Designing a nanobody against a Flavobacteriaceae lipocalin

The target is a lipocalin family protein from Flavobacteriaceae.

Target sequence: MKKLVAIVSIIAFTIGCSESEDNLEVTQENLVGNWKLIQAYNDPGDGSGDFEPVQDGYRFTLNEDGTFTSERLIECATGTYTIEDNTKLVFNYDCDNFTEVYIDIIRFSGNDLITSPREPFACIEGCSKKFSKNGLFF

Starting nanobody sequence, numbered sequentially along the chain: QVQLVETGGGLVQPGGSLRLSCTASGFTFRIYGMTWYRQAPGKQRELVAVIEDYPPSTNYTDSVRGRFTISRDNTKNMVYLQMNSLKPEDTAVYYCNVQGSRSWGQGTQVTVSS

The predicted pose of the binder on its target:
Amino acid sequence: MKKLVAIVSIIAFTIGCSESEDNLEVTQENLVGNWKLIQAYNDPGDGSGDFEPVQDGYRFTLNEDGTFTSERLIECATGTYTIEDNTKLVFNYDCDNFTEVYIDIIRFSGNDLITSPREPFACIEGCSKKFSKNGLFF
Amino acid sequence: QVQLVETGGGLVQPGGSLRLSCTASGFTFRIYGMTWYRQAPGKQRELVAVIEDYPPSTNYTDSVRGRFTISRDNTKNMVYLQMNSLKPEDTAVYYCNVQGSRSWGQGTQVTVSS
């Protein structure tokens, strides 16, 4: 009797793997909006890193017309963006004599956007940021 | 205006250590990511380390990972680079900066030579 419950638990284990479609697909439709940095991976260089809450996290906005605004960089807040291979978010910063390209590898964790830097500085692990979409009217 | 002053460079033997300091002024320090770059003679300036956002998150170029540690002190507007197990290929002028700035300090020379 008790061993039959273990077999049912194995079946539930496989069902549990399919419980959720929780992650949004990487599309412009799902990326357009206002994003606020809420967590960042903190690794002091010894492998002890973890995601930690961010107070006063910066915001960025992706617009339907392919433009963006962002608080990330000190002297340039605007440019155009593209989505490449459904895995990369390309920020083309374009301000007065400041043109830089920042590329992040992106994925969704539920409704939250996870970014990992690819350019100008590539990250293998331990450098991800988590952004929450929020409304401006709250 | 963004102002950056690097200190702590010097001549050191292979396997040695140095701690670089950067004093930043002219902007609200705590809200921006800070970087270290280096430039060897005849080479382009390359990104070495980044510390972003609050709480800090850090990243490093592969050639220094596990040997260099970036840190910051938001109360003193300072960023640091602890460099351990130094190698001759680490010889360069080291610069700190704030992400998105085109203003550069004079840098500090690090020379690793026997």
């Amino acid at each position: 009797m008790k061993k039959l419950v273990a077999i049912v638990s194995i079946i539930a284990f496989t069902i549990g793997c399919s419980e959720s479609e929780d992650n949004l697909e990487v599309t412009q439709e799902n990326l357009v909006g206002n994003w606020k940095l809420i967590q960042a991976y903190n690794d002091p260089g010894d492998g002890s890193g973890d995601f930690e809450p961010v107070q006063d996290g910066y915001r960025f906005t992706l617009n339907e017309d392919g433009t963006f605004t962002s608080e990330r960089l000190i002297e340039c807040a605007t440019g155009t963006y593209t989505i490449e291979d459904n895995t990369k978010l390309v920020f083309n910063y374009d301000c007065d004599n400041f043109t830089e390209v920042y590329i992040d590898i992106i994925r969704f964790s539920g409704n939250d956007l996870i970014t990992s830097p690819r350019e100008p500085f590539a990250c293998i692990e331990g450098c991800s940021k988590k952004f929450s979409k929020n409304g401006l009217f709250f | 205006q963004v102002q950056l002053v690097e200190t702590g460079g010097g001549l050191v033997q292979p396997g040695g250590s140095l701690r670089l300091s950067c004093t930043a002024s002219g902007f609200t320090f705590r809200i921006y990511g800070m970087t270290w770059y280096r430039q060897a003679p005849g080479k382009q300036r390359e990104l070495v380390a980044v510390i972003e956002d609050y709480p800090p998150s850090t990243n490093y170029t592969d050639s220094v990972r596990g040997r260099f540690t970036i840190s910051r002190d938001n109360t003193k507007n300072m960023v640091y680079l602890q460099m351990n197990s130094l190698k001759p290929e680490d010889t360069a002028v080291y610069y700190c900066n704030v992400q998105g700035s085109r203003s550069w300090g004079q840098g500090t020379q690090v020379t690793v030579s026997s």

All structures and binding effects described here are predicted by computation, not measured.

1. What happens with D53L/S57T, which changes two CDR2 residues that make no steady contact with the target? The modelled interaction gets stronger, and this mutant becomes the parent, the design on which further mutations are made. Thr57 rests against target Cys127, while Leu53 only grazes target Lys129. Binder Tyr54 gains contact with target Leu37, although binder Glu52 loses its salt bridge to Lys129 and binder Arg102 stops packing against target Asn97 and Phe98. Extra nonpolar contact around CDR2 may outweigh those losses.

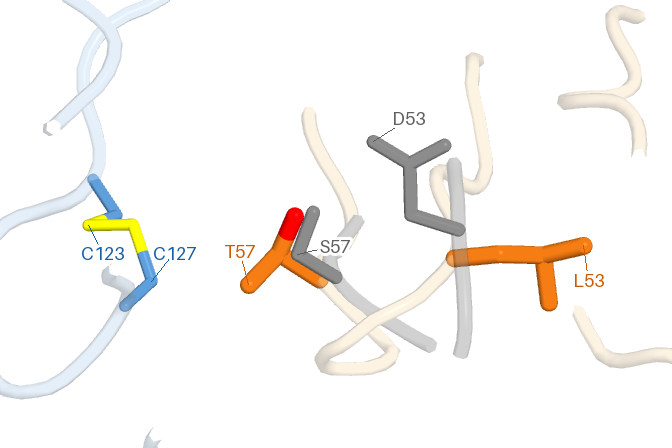
D53L/S57T near target Cys123 and Cys127, with the old binder laid onto the new pose, old side chains in gray, new ones in orange and target residues in blue. The close-ups each come from a single predicted structure, whose polar contacts are dashed; the text follows the consensus of the predictions, so the two can differ.

2. Binder Tyr32 in CDR1 lies against target Arg72, Leu73 and Ile74, and Gln99 in CDR3 shares a backbone hydrogen bond with that isoleucine. How does Y32F/Q99Y fare? It is far less likely to bind, by the model, and has no reliable pose. Removing one hydroxyl or adding a bulky ring could disturb the fit against this target loop, but the two effects cannot be separated.

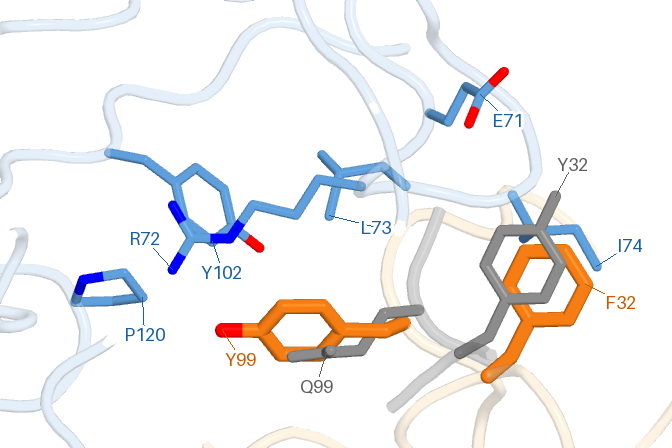
Y32F/Q99Y with target Arg72, Leu73, Ile74 and Tyr102.

3. In CDR2, Pro55 touches target Ala40, Tyr41, Asn42 and Cys127, while Asn59 touches target Phe121. What does P55Y/N59L do? Predicted affinity decreases. Leu59 keeps Phe121 and adds target Ala122 and Cys123, and new salt bridges appear elsewhere, but Tyr55 finds no lasting partner. Losing the compact proline's fit probably costs more than the new contacts return.

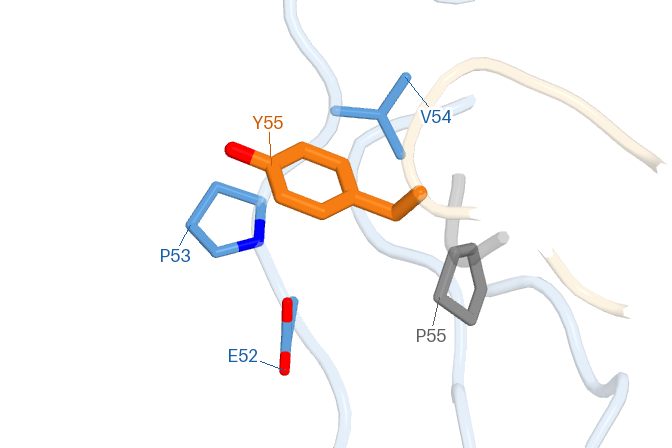
P55Y near target Glu52, Pro53 and Val54, with the old binder laid onto the new pose.

4. Phe27 in CDR1 meets target Ile74, and Val50 in CDR2 meets target Phe121. What follows from F27P/V50N? The pair is predicted to be severely damaging, and the binder can no longer be placed with confidence. Proline removes an aromatic ring and restricts the backbone, while asparagine puts a polar amide at a hydrophobic contact. Either could be responsible.

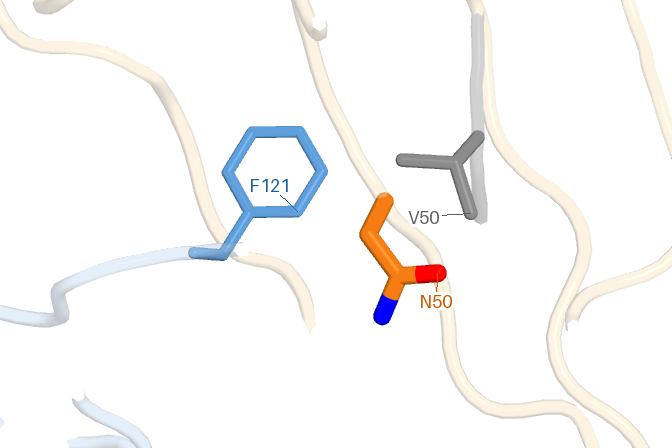
V50N beside target Phe121.

5. Gly33 in CDR1 has no steady target contact, and binder Gln99 holds target Ile74 through its backbone. Does G33A/Q99E change the picture? It is predicted to be tolerated, with about the same result as the parent, which is kept. Ala33 remains out of contact. Glu99 forms a salt bridge with target Arg72, touches target Leu73 and hydrogen-bonds to target Tyr102. However, binder Glu52 trades Arg72 for target Lys129 and some CDR2 packing is lost, so gains and losses may cancel.

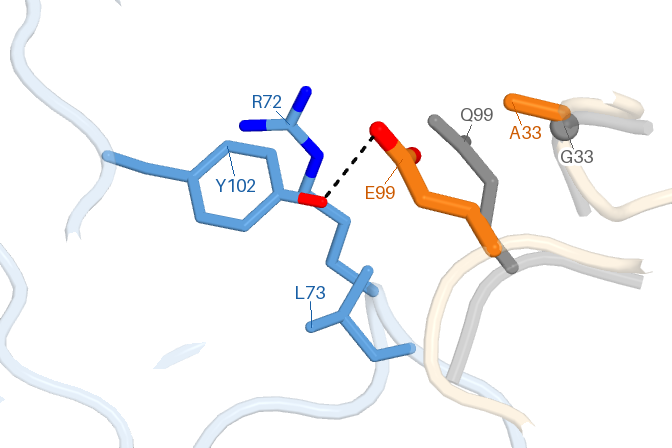
G33A/Q99E with target Arg72, Leu73 and Tyr102.

6. Ile31 in CDR1 only brushes target Asp56. What comes of I31L, which moves a branch of the side chain? Predicted affinity increases, and this mutant becomes the parent, carrying D53L/S57T with it. Leu31 touches Asp56 just as lightly, so the contacts do not explain the gain.

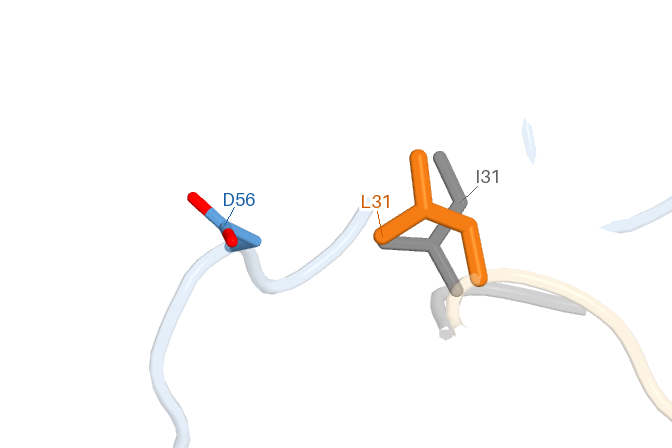
I31L beside target Asp56.

7. In CDR3, Gln99 makes its backbone bond to target Ile74, and Ser103 lightly touches target Glu75. How does Q99L/S103N compare with the parent? The modelled interface deteriorates sharply. Leu99 keeps the backbone bond and adds contact with target Leu73, and Asn103 hydrogen-bonds to Glu75, so the contacts show no obvious fault. One possibility is that a nonpolar residue at binder position 99 is a poor neighbor for the charged target Arg72.

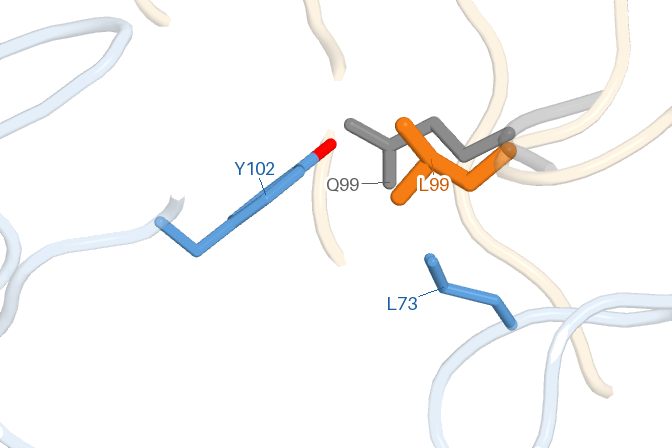
Q99L with target Leu73 and Tyr102.

8. Arg102 in CDR3 hydrogen-bonds through its backbone to target Glu75 and also bonds to the backbone of target Asp96. What if it and Gln99, the partner of target Ile74, both become aromatic in Q99W/R102Y? The modelled interaction gets much weaker. Trp99 lies against target Leu73, Tyr102 and Pro120, and the binder's new tyrosine against target Glu75, Asn97 and Phe98. The bonds to Ile74 and Asp96 are gone, which suggests that added ring contacts are a poor substitute for them.

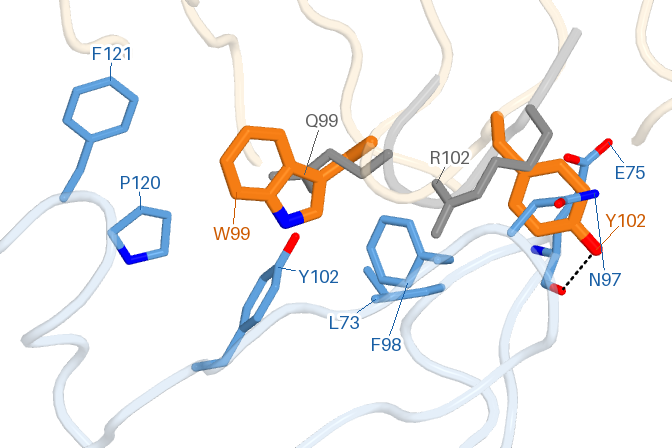
Q99W/R102Y with target Leu73, Glu75, Asn97, Phe98, Tyr102 and Pro120.

9. What about R102N alone, which puts a short, neutral amide in place of the arginine bonded to target Glu75 and Asp96? Predicted affinity decreases steeply. Asn102 keeps the backbone bond to Glu75 and reaches the backbone of target Asn97 instead of Asp96, while binder Tyr54 loses target Tyr58. Arginine's length and positive charge may suit this acidic patch better.

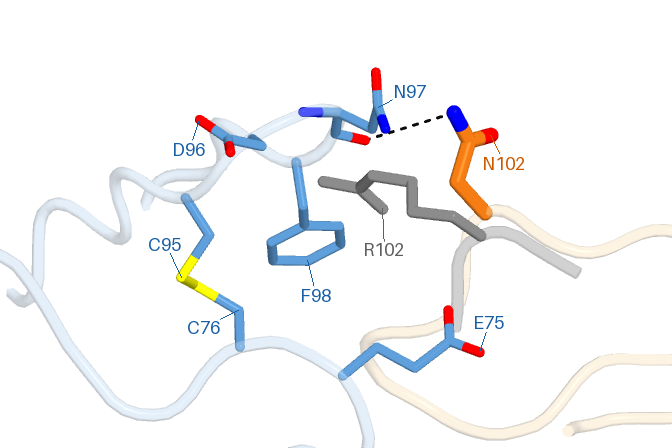
R102N with target Glu75, Asp96, Asn97 and Phe98.

10. Binder Tyr32 covers target Arg72 through Ile74, and binder Pro55 sits against target Ala40 through Asn42 and Cys127. Where does Y32W/P55T lead? By the model, this mutant is much less likely to bind. Trp32 retains the loop contacts and adds target Glu71, but Thr55 only skims target Tyr41, and binder Tyr54 loses target Tyr58. The missing proline packing is again a plausible cause, though the larger ring at 32 may contribute.

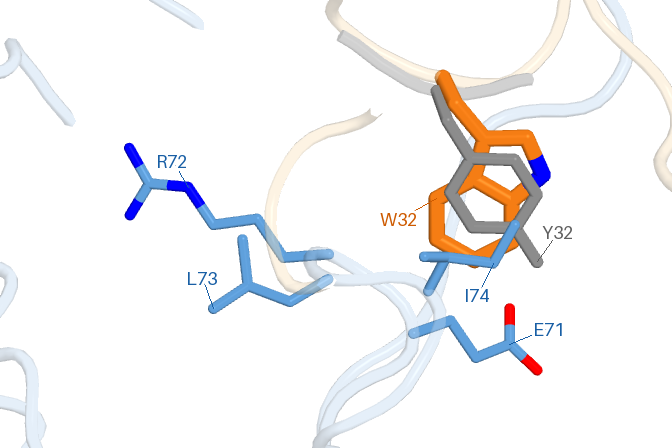
Y32W with target Glu71, Arg72, Leu73 and Ile74.

11. Binder Phe27 rests on target Ile74. What does a larger ring do in F27W? The mutation is predicted to be very damaging. Trp27 still touches Ile74, and the only contact lost is between binder Tyr54 and target Tyr58. The bulkier ring may shift how the binder sits, but the contacts hardly explain so large an effect.

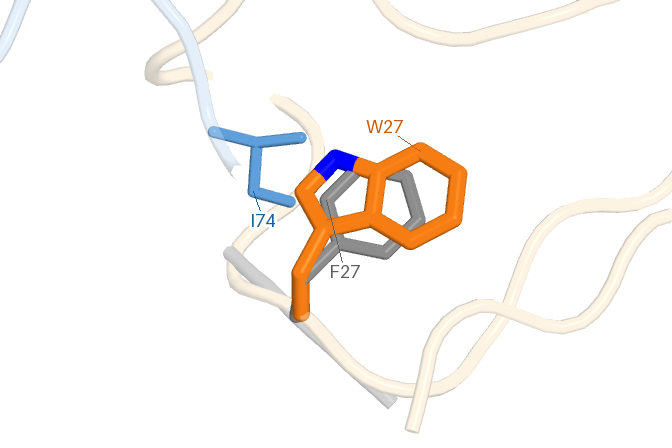
F27W beside target Ile74.

12. Arg30 in CDR1 forms a salt bridge with target Asp56. How does the long but uncharged side chain of R30M perform? The modelled interaction gets weaker. Met30 makes no steady contact, and binder Tyr54 again loses target Tyr58. Because this is a single mutation, it gives fairly direct reason to think that the charge pair matters.

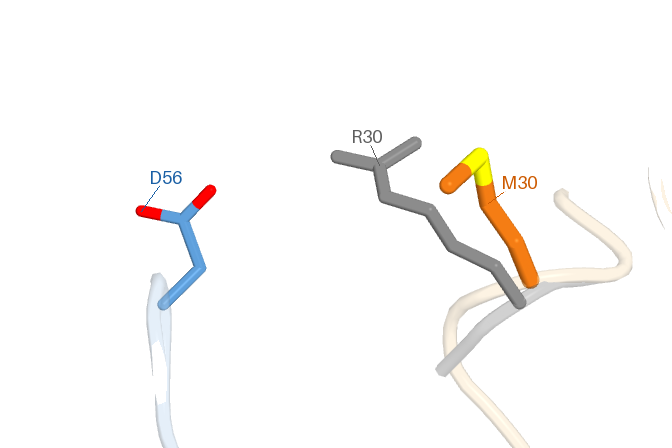
R30M beside target Asp56.

13. Tyr54 in CDR2 contacts target Leu37, Val54, Tyr58 and Lys129, while Gly100 in CDR3 lies just within reach of target Leu73 through Cys76 and Phe98. What is the effect of enlarging both with Y54W/G100L? Predicted affinity decreases greatly, and no dependable pose emerges. A glycine with such close neighbors may leave little room for a side chain, although the tryptophan could also fit badly.

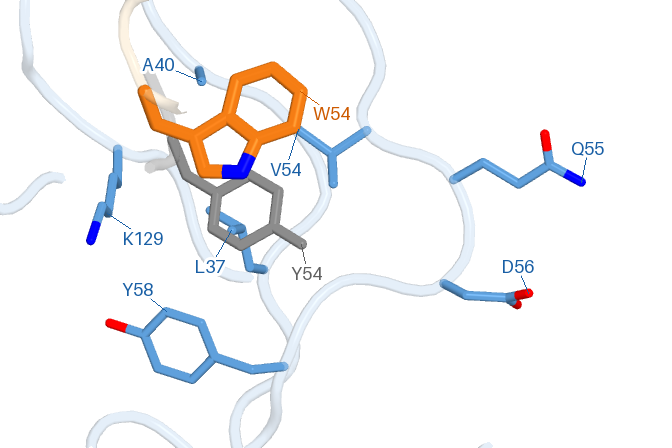
Y54W with target Leu37, Val54, Tyr58 and Lys129.

14. Binder Leu53 makes only glancing contact with target Lys129. What happens when L53D restores the original aspartate? The modelled interface deteriorates. Asp53 does form a salt bridge with Lys129, but binder Tyr54 loses target Leu37 and Tyr58. This reversal indicates that leucine helps in its own right, perhaps by supporting nearby packing. A salt bridge does not always repay the cost of drawing charged groups away from water.

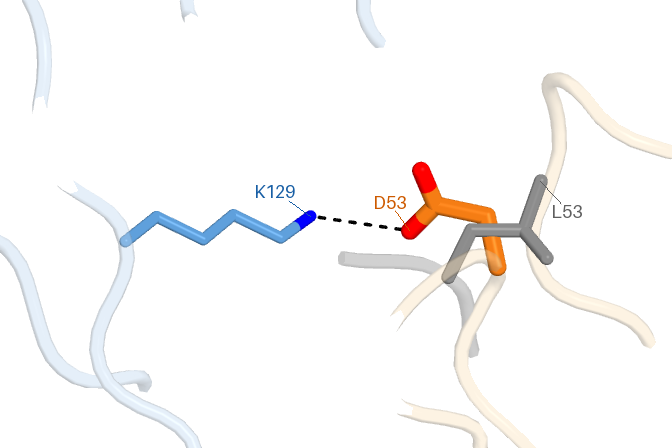
L53D beside target Lys129.

15. Binder Phe27 leans on target Ile74, and binder Tyr54 on target Leu37, Val54, Tyr58 and Lys129. How does F27N/Y54F turn out? The result is a much weaker modelled interaction. Asn27 has no steady contact, Phe54 keeps only Leu37 and Val54, and the salt bridge from binder Arg30 to target Asp56 disappears. A looser CDR1 is a likely factor, but the lost hydroxyl at 54 cannot be ruled out.

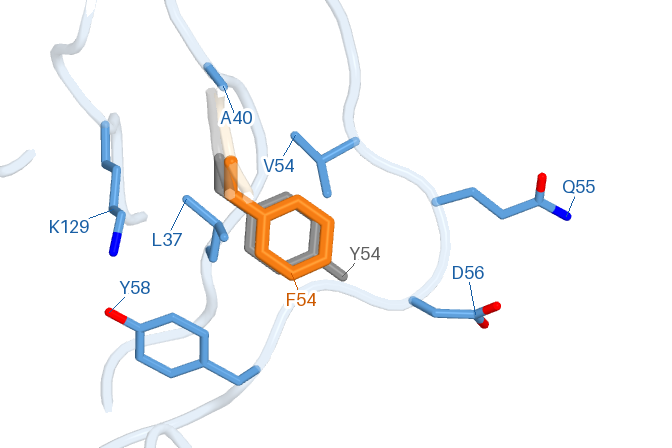
Y54F with target Leu37, Val54, Tyr58 and Lys129.

16. Pro56 in CDR2 has no regular target partner, and binder Gly100 skirts target Leu73 through Cys76 and Phe98. What does P56L/G100K bring? It is predicted to be highly damaging and leaves the pose uncertain. As in mutant 13, a side chain at 100 may crowd the target loop, though removing the proline could also change the shape of CDR2.

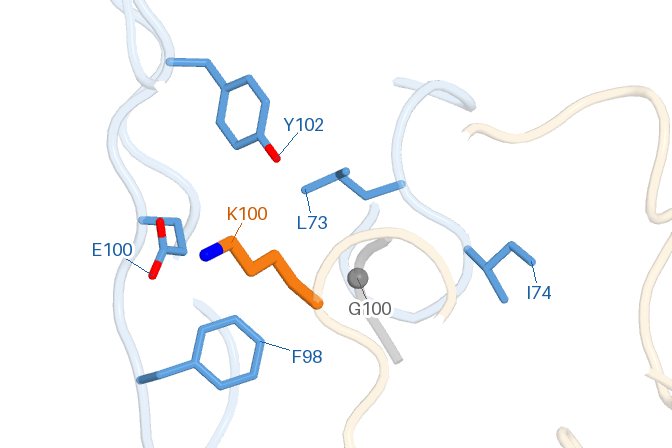
G100K with target Leu73, Ile74, Phe98, Glu100 and Tyr102.

17. Binder Leu53 grazes target Lys129, and binder Arg102 bonds to target Glu75 and Asp96. How do two familiar mutations combine in L53D/R102N? The model rates this mutant less likely to bind than the parent, though the drop is smaller than for R102N alone. Asp53 pairs with Lys129, Asn102 keeps only the backbone bond to Glu75, and binder Tyr54 loses target Leu37 and Tyr58. The contacts do not explain why the two penalties fail to add up.

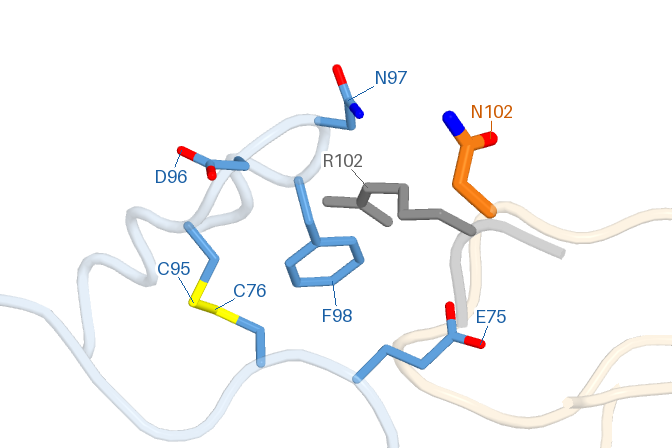
R102N, from L53D/R102N, with target Glu75, Asp96 and Asn97.

18. Binder Tyr54 spans target Leu37, Val54, Tyr58 and Lys129, and binder Gln99 has its backbone bond to target Ile74. What results from Y54G/Q99E? The modelled interface improves greatly, and this mutant becomes the parent. Gly54 scarcely reaches Val54, while Glu99 keeps the backbone bond and adds a salt bridge to target Arg72. Binder Glu52 now pairs with both Arg72 and Lys129, whereas in mutant 5 it gives up one for the other. Binder Leu31 settles against target Asp56, and binder Pro55 exchanges target Cys127 for the target's own Glu52. Removing the ring may let the binder sit so that all these charges can pair, but neither mutation is tested alone.

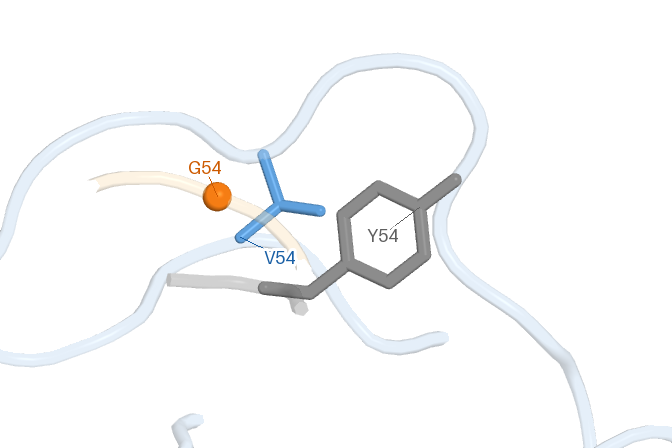
Y54G near target Val54, with the old binder laid onto the new pose.

The best design overall is mutant 18, which carries I31L/D53L/Y54G/S57T/Q99E. Its interface is modelled with confidence, and its predicted affinity is far higher than that of the starting nanobody.

Final sequence: QVQLVETGGGLVQPGGSLRLSCTASGFTFRLYGMTWYRQAPGKQRELVAVIELGPPTTNYTDSVRGRFTISRDNTKNMVYLQMNSLKPEDTAVYYCNVEGSRSWGQGTQVTVSS

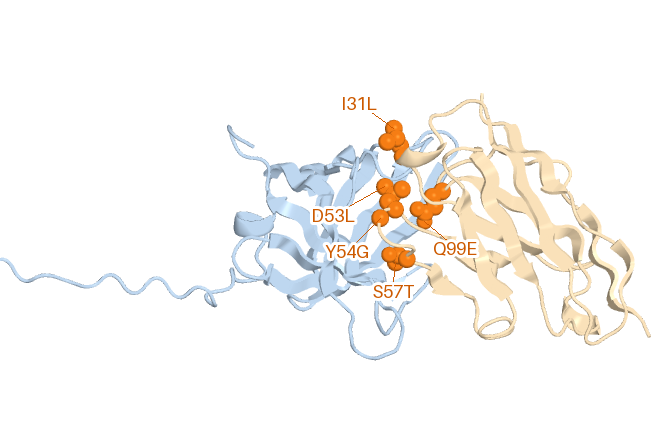
The whole final complex, with the target in pale blue, the binder in pale orange and side chains that differ from the start as orange spheres.

The predictions favor a binder that covers two hydrophobic target residues, Ile74 and Phe121. Binder Phe27, Tyr32 and Val98 surround Ile74, which also hydrogen-bonds to the backbone of binder position 99. Binder Leu47, Val50, Asn59 and Thr61 gather around Phe121. Compact CDR2 side chains extend the interface, with Pro55 against target Ala40 and Asn42 and Thr57 against target Cys127. Leucine is preferred to isoleucine at binder position 31, and to aspartate at 53, where it ends up against target Leu37.

They also favor matching charges around that packing. Arginines at binder positions 30 and 102 face target Asp56 and Glu75. Glutamates at binder positions 52 and 99 share target Arg72, and the first also reaches target Lys129. Glutamate at 99 is predicted to be advantageous together with glycine at 54.

The changes to avoid, by the model, are tryptophan at binder position 27 and neutral replacements for either of those arginines. Evidence from paired mutations, which is less direct, also argues against large hydrophobic residues at 99, bulky side chains at 100, and replacing binder Tyr32 or Pro55. Extra contacts alone are a poor guide on this target, since several mutants gain them while predicted affinity decreases.